Mutational analysis of a nanobody interface with a Streptomyces STAS domain protein

The starting design was a nanobody of 121 residues, modelled against helices and neighbouring loops of a STAS domain-containing protein from Streptomyces. The target sequence may represent a single domain of that protein. All structures were predicted, and every statement about binding was computed from their interfaces rather than measured.

Target sequence: MLLVTHRSDRAVVIALRGEVDLESVEPLRLALDREARQGGVPVVLDLSAVGFADTAMINVLLRARPGLGDRLRLAAPSALVMRLLRVLSLDEVFTIRAGRAACLDV

Starting design: QVQLQESGGGLVQPGGSLRLSCAASGFTFSGEAMYWVRQAPEKGLEWVSVISYDGDFTYYADSVKGRFTVSRDNAKNTLYLQMNSLKPEDAAQYYCAKVEFSSPTHVELVRGQGTQVTVSS

Computed backbone of the complex, before any changes:
């Protein structure tokens, strides 16, 4: 799993690539923890290049919600990631949009 | 194969408590995150709680935070939900659940038959 962070004065964009599972999820957990401590701007998690994710990613996202609240926004989840969220009835728990720009219009 | 059996439901008064149990078999329970979900009549499925495979992380729906506690005993292959300060809106069929990947591109929620929680004065 590859993680790249882009910072601006309006948002933080965390872009992921590859597969997010128990073996690969720790960099994401650390990145979200750091942003919870920084405060202020939206944190957009770009999932457009995530081909597979399991419940390890879901748990990290849920762990991040107390610190980030409505700052955390999910951009462009794949059909599999959307299905994972929907089977757990979490699709209305997170802010989910078709792309990064739509996450900033919330 | 995967078997989940919920128990411990019943009738309680508002403000009462119940402890639900879920016996699991047919999979490596200690390798799986586990979920509680519920369904009231004529409503969709509502997520209630999650616990990580080792129990180190728990999280709750806003509607139950501070009143419900999820736990697990991996030696007994059992998941628990302690429900305190029950409200009429908590009345539902409660299910323990796991995520099952039937292929690299297909995911399903597997749950048991459920146990009924009824809250009435």
């Amino acid at each position: 799993m590859l993680l790249v962070t882009h910072r601006s004065d309006r948002a933080v964009v965390i872009a992921l690539r590859g597969e997010v599972d128990l073996e690969s999820v720790e960099p994401l957990r650390l990145a979200l923890d750091r942003e919870a401590r920084q405060g202020g701007v939206p944190v957009v998690l770009d999932l457009s290049a995530v081909g597979f994710a399991d419940t390890a990613m879901i748990n990290v996202l849920l762990r991040a919600r107390p610190g980030l609240g409505d700052r955390l926004r999910l951009a462009a989840p794949s059909a599999l990631v959307m299905r994972l969220l929907r089977v757990l009835s979490l699709d209305e728990v997170f802010t989910i949009r078709a792309g990064r720009a739509a996450c900033l219009d919330v | 194969q995967v078997q989940l059996q919920e128990s411990g439901g019943g009738l309680v008064q508002p403000g009462g408590s119940l402890r639900l149990s879920c016996a699991a078999s047919g999979f490596t329970f200690s390798g799986e995150a586990m979920y509680w979900v519920r369904q009231a009549p004529e409503k969709g499925l509502e997520w209630v709680s999650v616990i990580s495979y080792d129990g180190d992380f728990t999280y709750y729906a806003d509607s139950v935070k501070g009143r419900f506690t999820v736990s697990r005993d991996n030696a007994k292959n059992t998941l628990y939900l302690q429900m305190n300060s029950l409200k009429p809106e908590d009345a539902a069929q409660y299910y323990c659940a796991k995520v099952e990947f039937s292929s690299p591109t297909h995911v399903e929620l597997v749950r048991g038959q459920g146990t009924q929680v009824t809250v009435s004065s």

Residues were numbered sequentially along each chain, not by an antibody scheme. In CDR3, the binder's Val99, Val107 and Leu109 covered a largely hydrophobic helical surface that included the target's Leu80, Leu84, Val87 and Leu88, while its Phe101 lay against the target's Phe52. Tyr35 of CDR1 rested on the target's Thr55 and Leu88. In CDR2, Tyr53 reached the target's Leu22, and Phe57 and Tyr59 lay along the target helix bearing Leu62 and Arg63. From the framework, Trp47 met the target's Leu62 and Leu90, and Leu45 made a backbone hydrogen bond to the target's Ser89.

Round 1 introduced P104R in CDR3, where the proline only grazed the target's Phe52 and Leu80. Compared with the starting design, predicted binding was stronger, and the variant became the running best. Arg104 formed a salt bridge with the target's Glu19 and lay against its Phe52. Elsewhere, the binder's Tyr59 gained contact with the target's Arg65, and its Phe101 lost contact with the target's Leu80. The longer side chain probably helped by reaching loop residues that proline could scarcely touch.

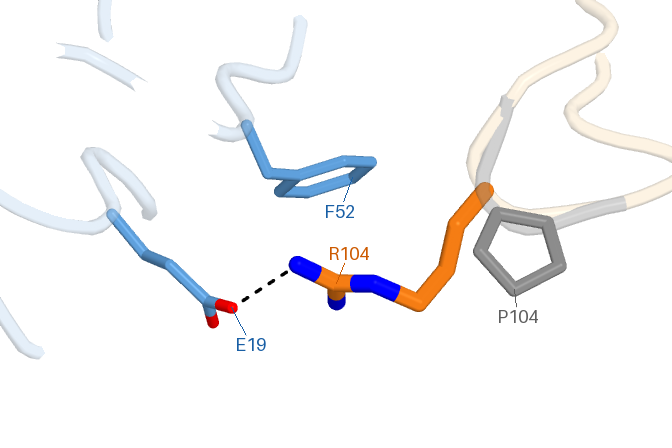
P104R beside the target's Glu19 and Phe52, with the old side chain in gray, the new one in orange and target residues in blue. The close-ups each come from a single predicted structure, whose polar contacts are dashed; some don't hold up in repeat predictions, and the text doesn't count them.

Round 2 made F57N in CDR2, replacing a ring that now rested on the target's Leu62 and Arg63. As a result, predicted affinity increased greatly, and the mutation was carried forward. Asn57 itself made no lasting contact. The binder's Asp62, however, gained a salt bridge with the target's Arg65, its Tyr59 moved from the target's Arg65 and Pro66 to Arg63, and its Phe101 reached the target's Leu84. The binder's Val50 lost contact with the target's Leu62. Removing the bulky ring may have let the surrounding residues settle more favourably.

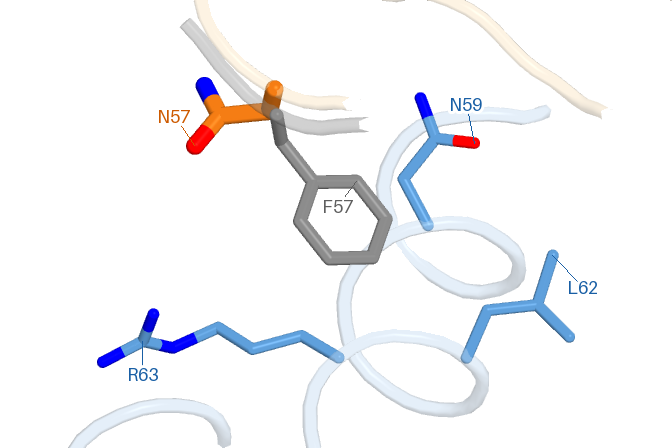
F57N with the target's Asn59, Leu62 and Arg63.

Round 3 tested Y59N, shortening a CDR2 residue that lay on the target's Leu62 and Arg63. When it was modelled, the stability of the complex was essentially unaffected, and tyrosine was retained. The asparagine kept only the Leu62 contact, while the binder's Tyr35 gained a hydrogen bond to the target's Asn59 and its Val50 returned to the target's Leu62. These changes may have offset one another.

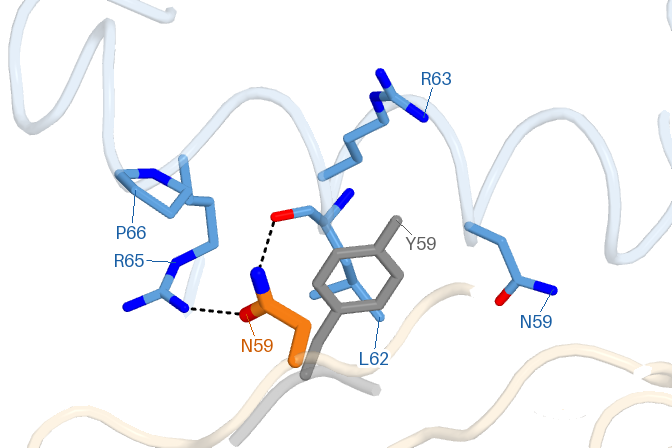
Y59N with the target's Asn59, Leu62, Arg63, Arg65 and Pro66.

In round 4, R104G removed the side chain that engaged the target's Glu19 and Phe52. The prediction was that binding went down, so arginine stayed. Glycine held neither contact, and a new hydrogen bond from the binder's Tyr35 to the target's Asn59 evidently did not compensate. Lost packing was a likely cause, perhaps compounded by a more flexible loop.

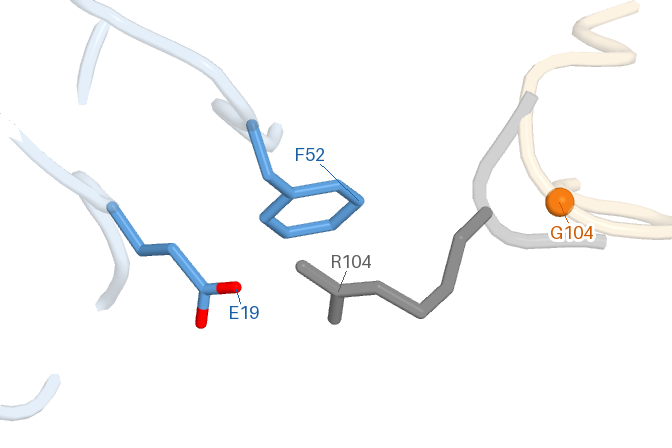
R104G with the target's Glu19 and Phe52.

Round 5 brought A33D to CDR1, where alanine made only glancing contact with the target's Asn59. The computed consequence for complex formation was a gain, and Asp33 joined Arg104 and Asn57 in the running best. The aspartate hydrogen-bonded to the target's Thr55 and Asn59 and also packed against that threonine. Both target side chains can donate hydrogen bonds, so a short acceptor plausibly suited this polar part of the helix.

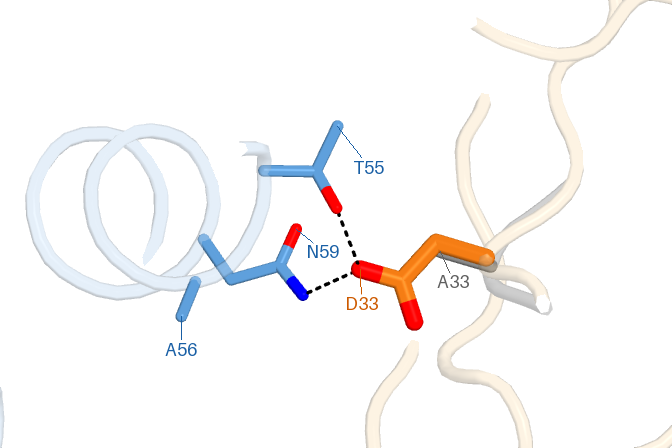
A33D with the target's Thr55, Ala56 and Asn59.

Round 6 examined S52N, at a CDR2 serine that also brushed the target's Asn59. Against the running best, predicted binding was equivalent, and the mutation was not kept. The asparagine remained at the margin of the same residue, so its amide apparently found no useful partner.

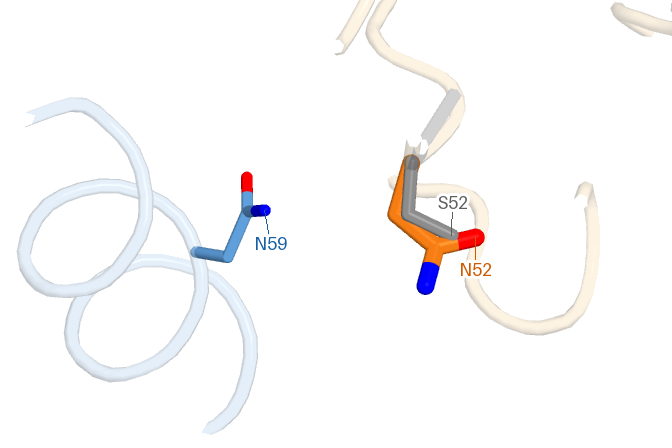
S52N with the target's Asn59.

In round 7, Y53R replaced the CDR2 tyrosine that leaned on the target's Leu22. Predicted affinity held, leaving the running best unchanged. Arginine only skimmed the target's Leu22 and Thr55, which suggested that the original aromatic contact contributed little.

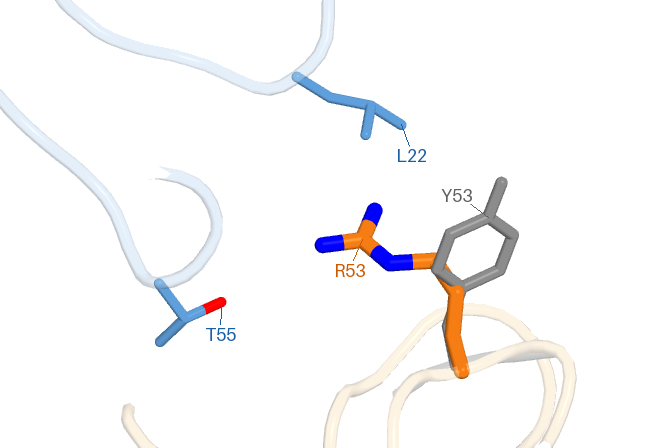
Y53R with the target's Leu22 and Thr55.

Round 8 made R104Q, substituting a neutral amide for the arginine that paired with the target's Glu19 and lay on its Phe52. The modelled complex was about as stable as before, and arginine was retained. Glutamine lost the salt bridge but preserved the packing on Phe52. Taken with the glycine result, this implied that covering the aromatic ring mattered more than pairing the charges.

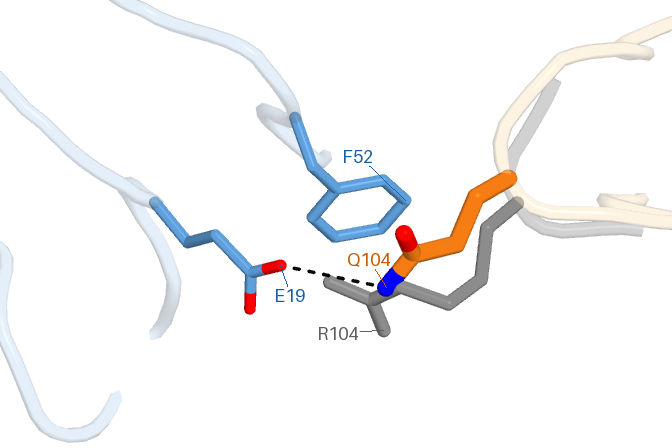
R104Q with the target's Glu19 and Phe52.

Round 9 returned to the tyrosine on the target's Leu22, this time with Y53V. Binding was predicted to be flat, and the running best stood. Valine made no persistent contact with the target, strengthening the inference that packing at this position was dispensable.

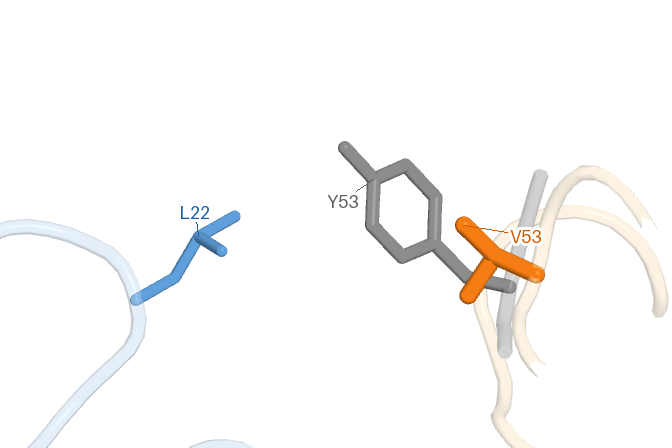
Y53V with the target's Leu22.

In round 10, V99S altered the CDR3 valine seated among the target's Thr55, Leu84 and Leu88. The predicted effect on complex formation was a large loss, and the mutation was discarded. Serine kept only a faint contact with the target's Leu88. Being smaller and polar, it probably left the hydrophobic site underfilled and placed a hydroxyl in unfavourable surroundings.

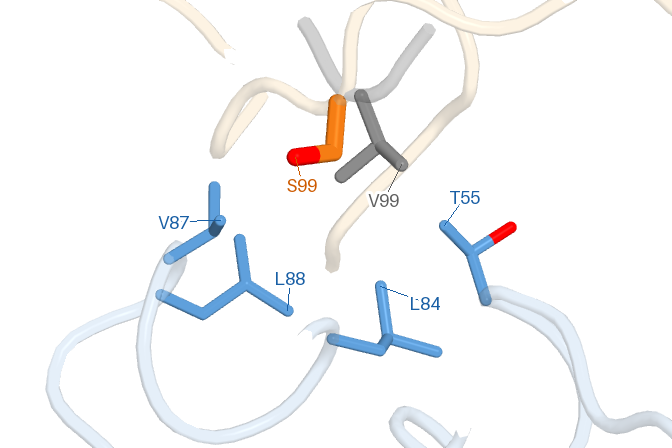
V99S with the target's Thr55, Leu84, Val87 and Leu88.

Round 11 tested D56S at a CDR2 aspartate that had no regular partner on the target. Relative to the running best, computed binding was equivalent, and aspartate remained. Serine likewise stayed out of contact, so the negative charge there seemed to have little bearing on the interface.

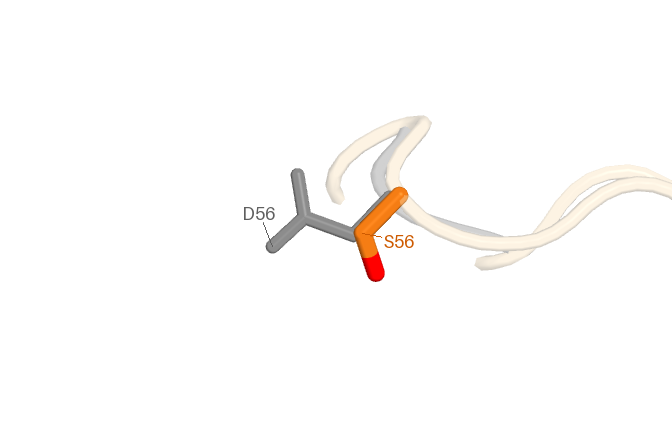
D56S, with no target residue near enough to be drawn.

Round 12 introduced R104H, again replacing the arginine that contacted the target's Glu19 and Phe52. Expected affinity held, and the running best did not change. Histidine hydrogen-bonded to the glutamate and rested on the phenylalanine. Arginine, glutamine and histidine thus performed alike, and their shared packing on the target's Phe52 offered the simplest explanation.

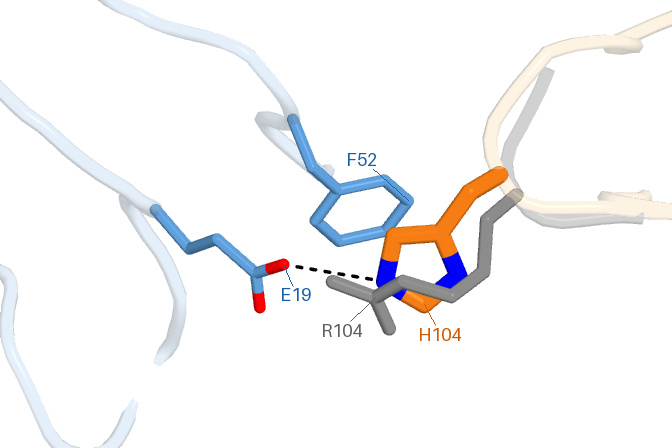
R104H with the target's Glu19 and Phe52.

In round 13, F101Y added a hydroxyl to the CDR3 ring that lay on the target's Phe52 and Asp54. In the model, the complex was neither appreciably stabilized nor destabilized, and phenylalanine was kept. Tyrosine stayed on Phe52, gave up the Asp54 contact and hydrogen-bonded to the backbone of the target's Ala53. The binder's Glu108 also formed a salt bridge with the target's Arg83. These polar interactions may have done little more than repay the cost of displacing water.

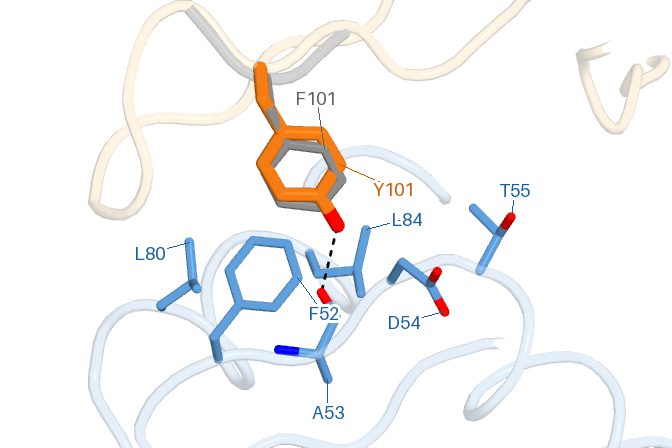
F101Y with the target's Phe52, Ala53, Asp54, Thr55, Leu80 and Leu84.

Round 14 made V99Y, exchanging the valine that touched the target's Thr55, Leu84 and Leu88 for an aromatic residue. Predicted binding was sharply down, and valine stayed. The variant could not be placed reliably on the target, so no new contacts could be assigned. The ring was probably too large for the space, which together with the serine result suggested a site selective for both size and hydrophobicity.

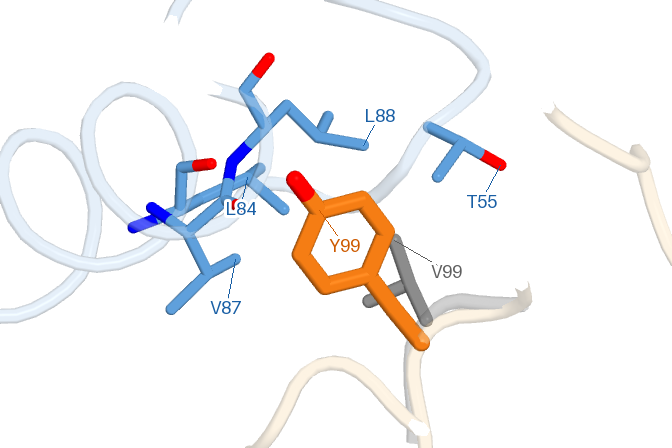
V99Y, laid onto the earlier design's pose, with the target's Thr55, Leu84, Val87 and Leu88.

Round 15 tested F101H at the phenylalanine adjoining the target's Phe52 and Asp54. It made no clear difference to computed complex formation and was not adopted. Histidine preserved both contacts. Since three rings of differing polarity fared similarly, a flat side chain against the target's Phe52 appeared sufficient.

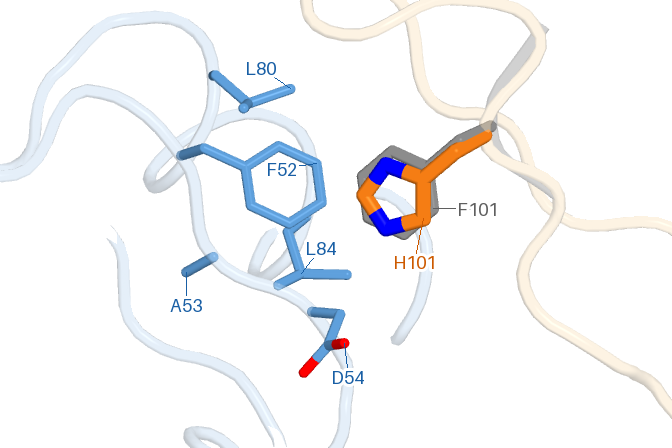
F101H with the target's Phe52, Ala53, Asp54, Leu80 and Leu84.

In round 16, Y59Q replaced the CDR2 tyrosine, which by then spanned the target's Asn59, Leu62 and Arg63. The variant and the running best were predicted to bind about equally, so tyrosine remained. Glutamine kept the contacts with Leu62 and Arg63. As with asparagine earlier, the ring seemed unnecessary, and all three side chains reached the target's Leu62.

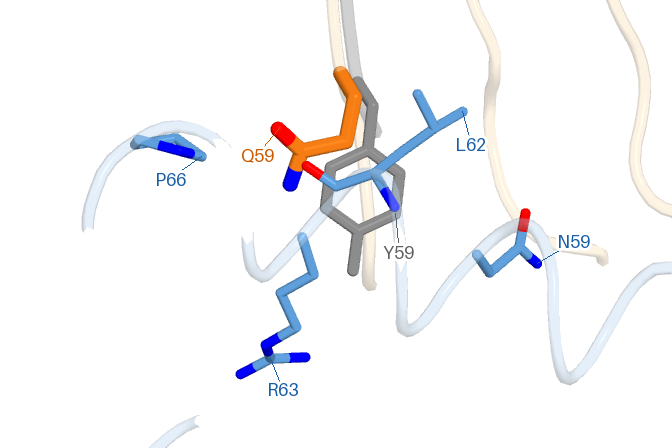
Y59Q with the target's Asn59, Leu62, Arg63 and Pro66.

Round 17 introduced G31S at a CDR1 glycine that made no consistent contact with the target. Modelled affinity held, and glycine was retained. Serine found no partner either, presumably because this part of the loop lay outside the contact surface.

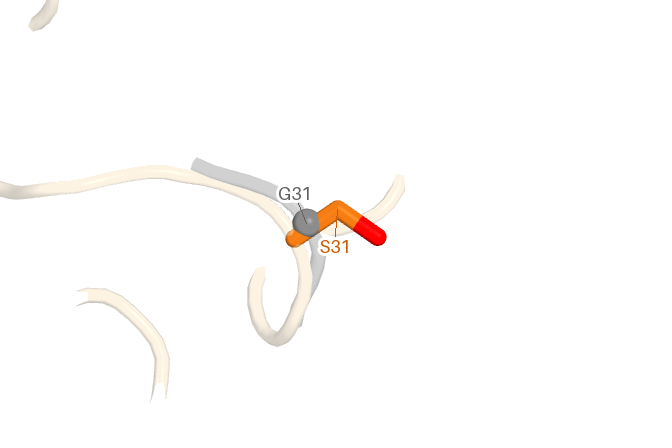
G31S, with no target residue close enough to be shown.

Round 18 made Y35L, replacing the CDR1 tyrosine that rested on the target's Thr55 and Leu88. When this mutation was modelled, the complex was strongly destabilized, and tyrosine was kept. Leucine held on to the target's Leu88 but lost its Thr55, while the binder's Trp47 gained contact with the target's Ser89. Hydrophobicity alone was apparently insufficient, and the reach of the tyrosine was probably needed to span the two target residues.

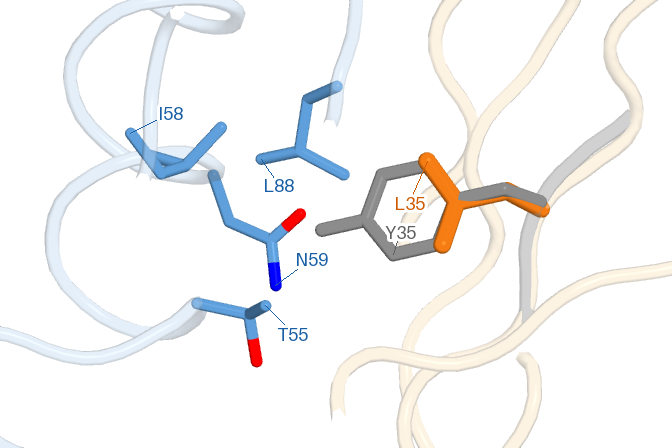
Y35L with the target's Thr55, Ile58, Asn59 and Leu88.

The best design overall was the one reached in round 5, carrying A33D, F57N and P104R. It was predicted to bind far better than the starting design, and its interface was modelled with confidence.

Final design: QVQLQESGGGLVQPGGSLRLSCAASGFTFSGEDMYWVRQAPEKGLEWVSVISYDGDNTYYADSVKGRFTVSRDNAKNTLYLQMNSLKPEDAAQYYCAKVEFSSRTHVELVRGQGTQVTVSS

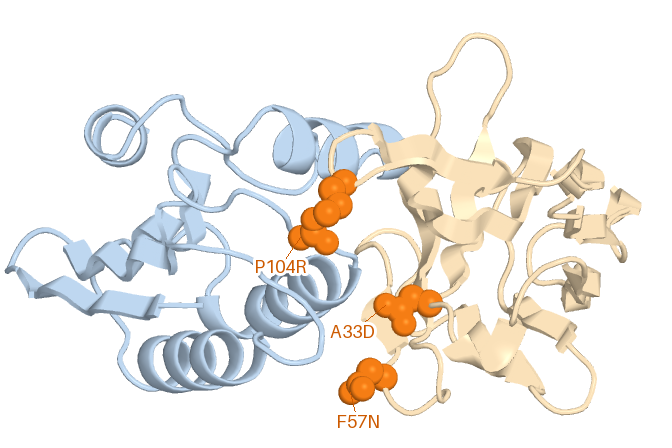
The whole final complex, with the target in pale blue, the binder in pale orange and the side chains that differ from the start as orange spheres.

Taken together, the predictions favoured a binder that fitted closely around the target's Thr55, Leu84 and Leu88. This meant a compact hydrophobic residue at binder position 99, where valine far outperformed serine and tyrosine, and a tyrosine rather than a leucine at position 35. Beside this core, they favoured a short hydrogen-bond acceptor, aspartate, at position 33, facing the target's Thr55 and Asn59. The target's Phe52 was well served by a ring at binder position 101, although only rings were tried there, and by a side chain at 104 long enough to lie against it, with a positive charge optional. The binder's Leu45, Trp47, Asp62, Val107 and Leu109 also made contacts in the final model, but they were never mutated and their individual importance remained untested.

Binder positions 31, 52, 53, 56 and 59 tolerated the substitutions tried without any clear predicted gain. At position 57, the models much preferred a small polar asparagine to phenylalanine, even though it gave up direct contact. The choices to avoid, on these predictions, were a bulky ring at 57, a small polar or an oversized residue at 99, a shorter aliphatic side chain at 35, and glycine or proline at 104.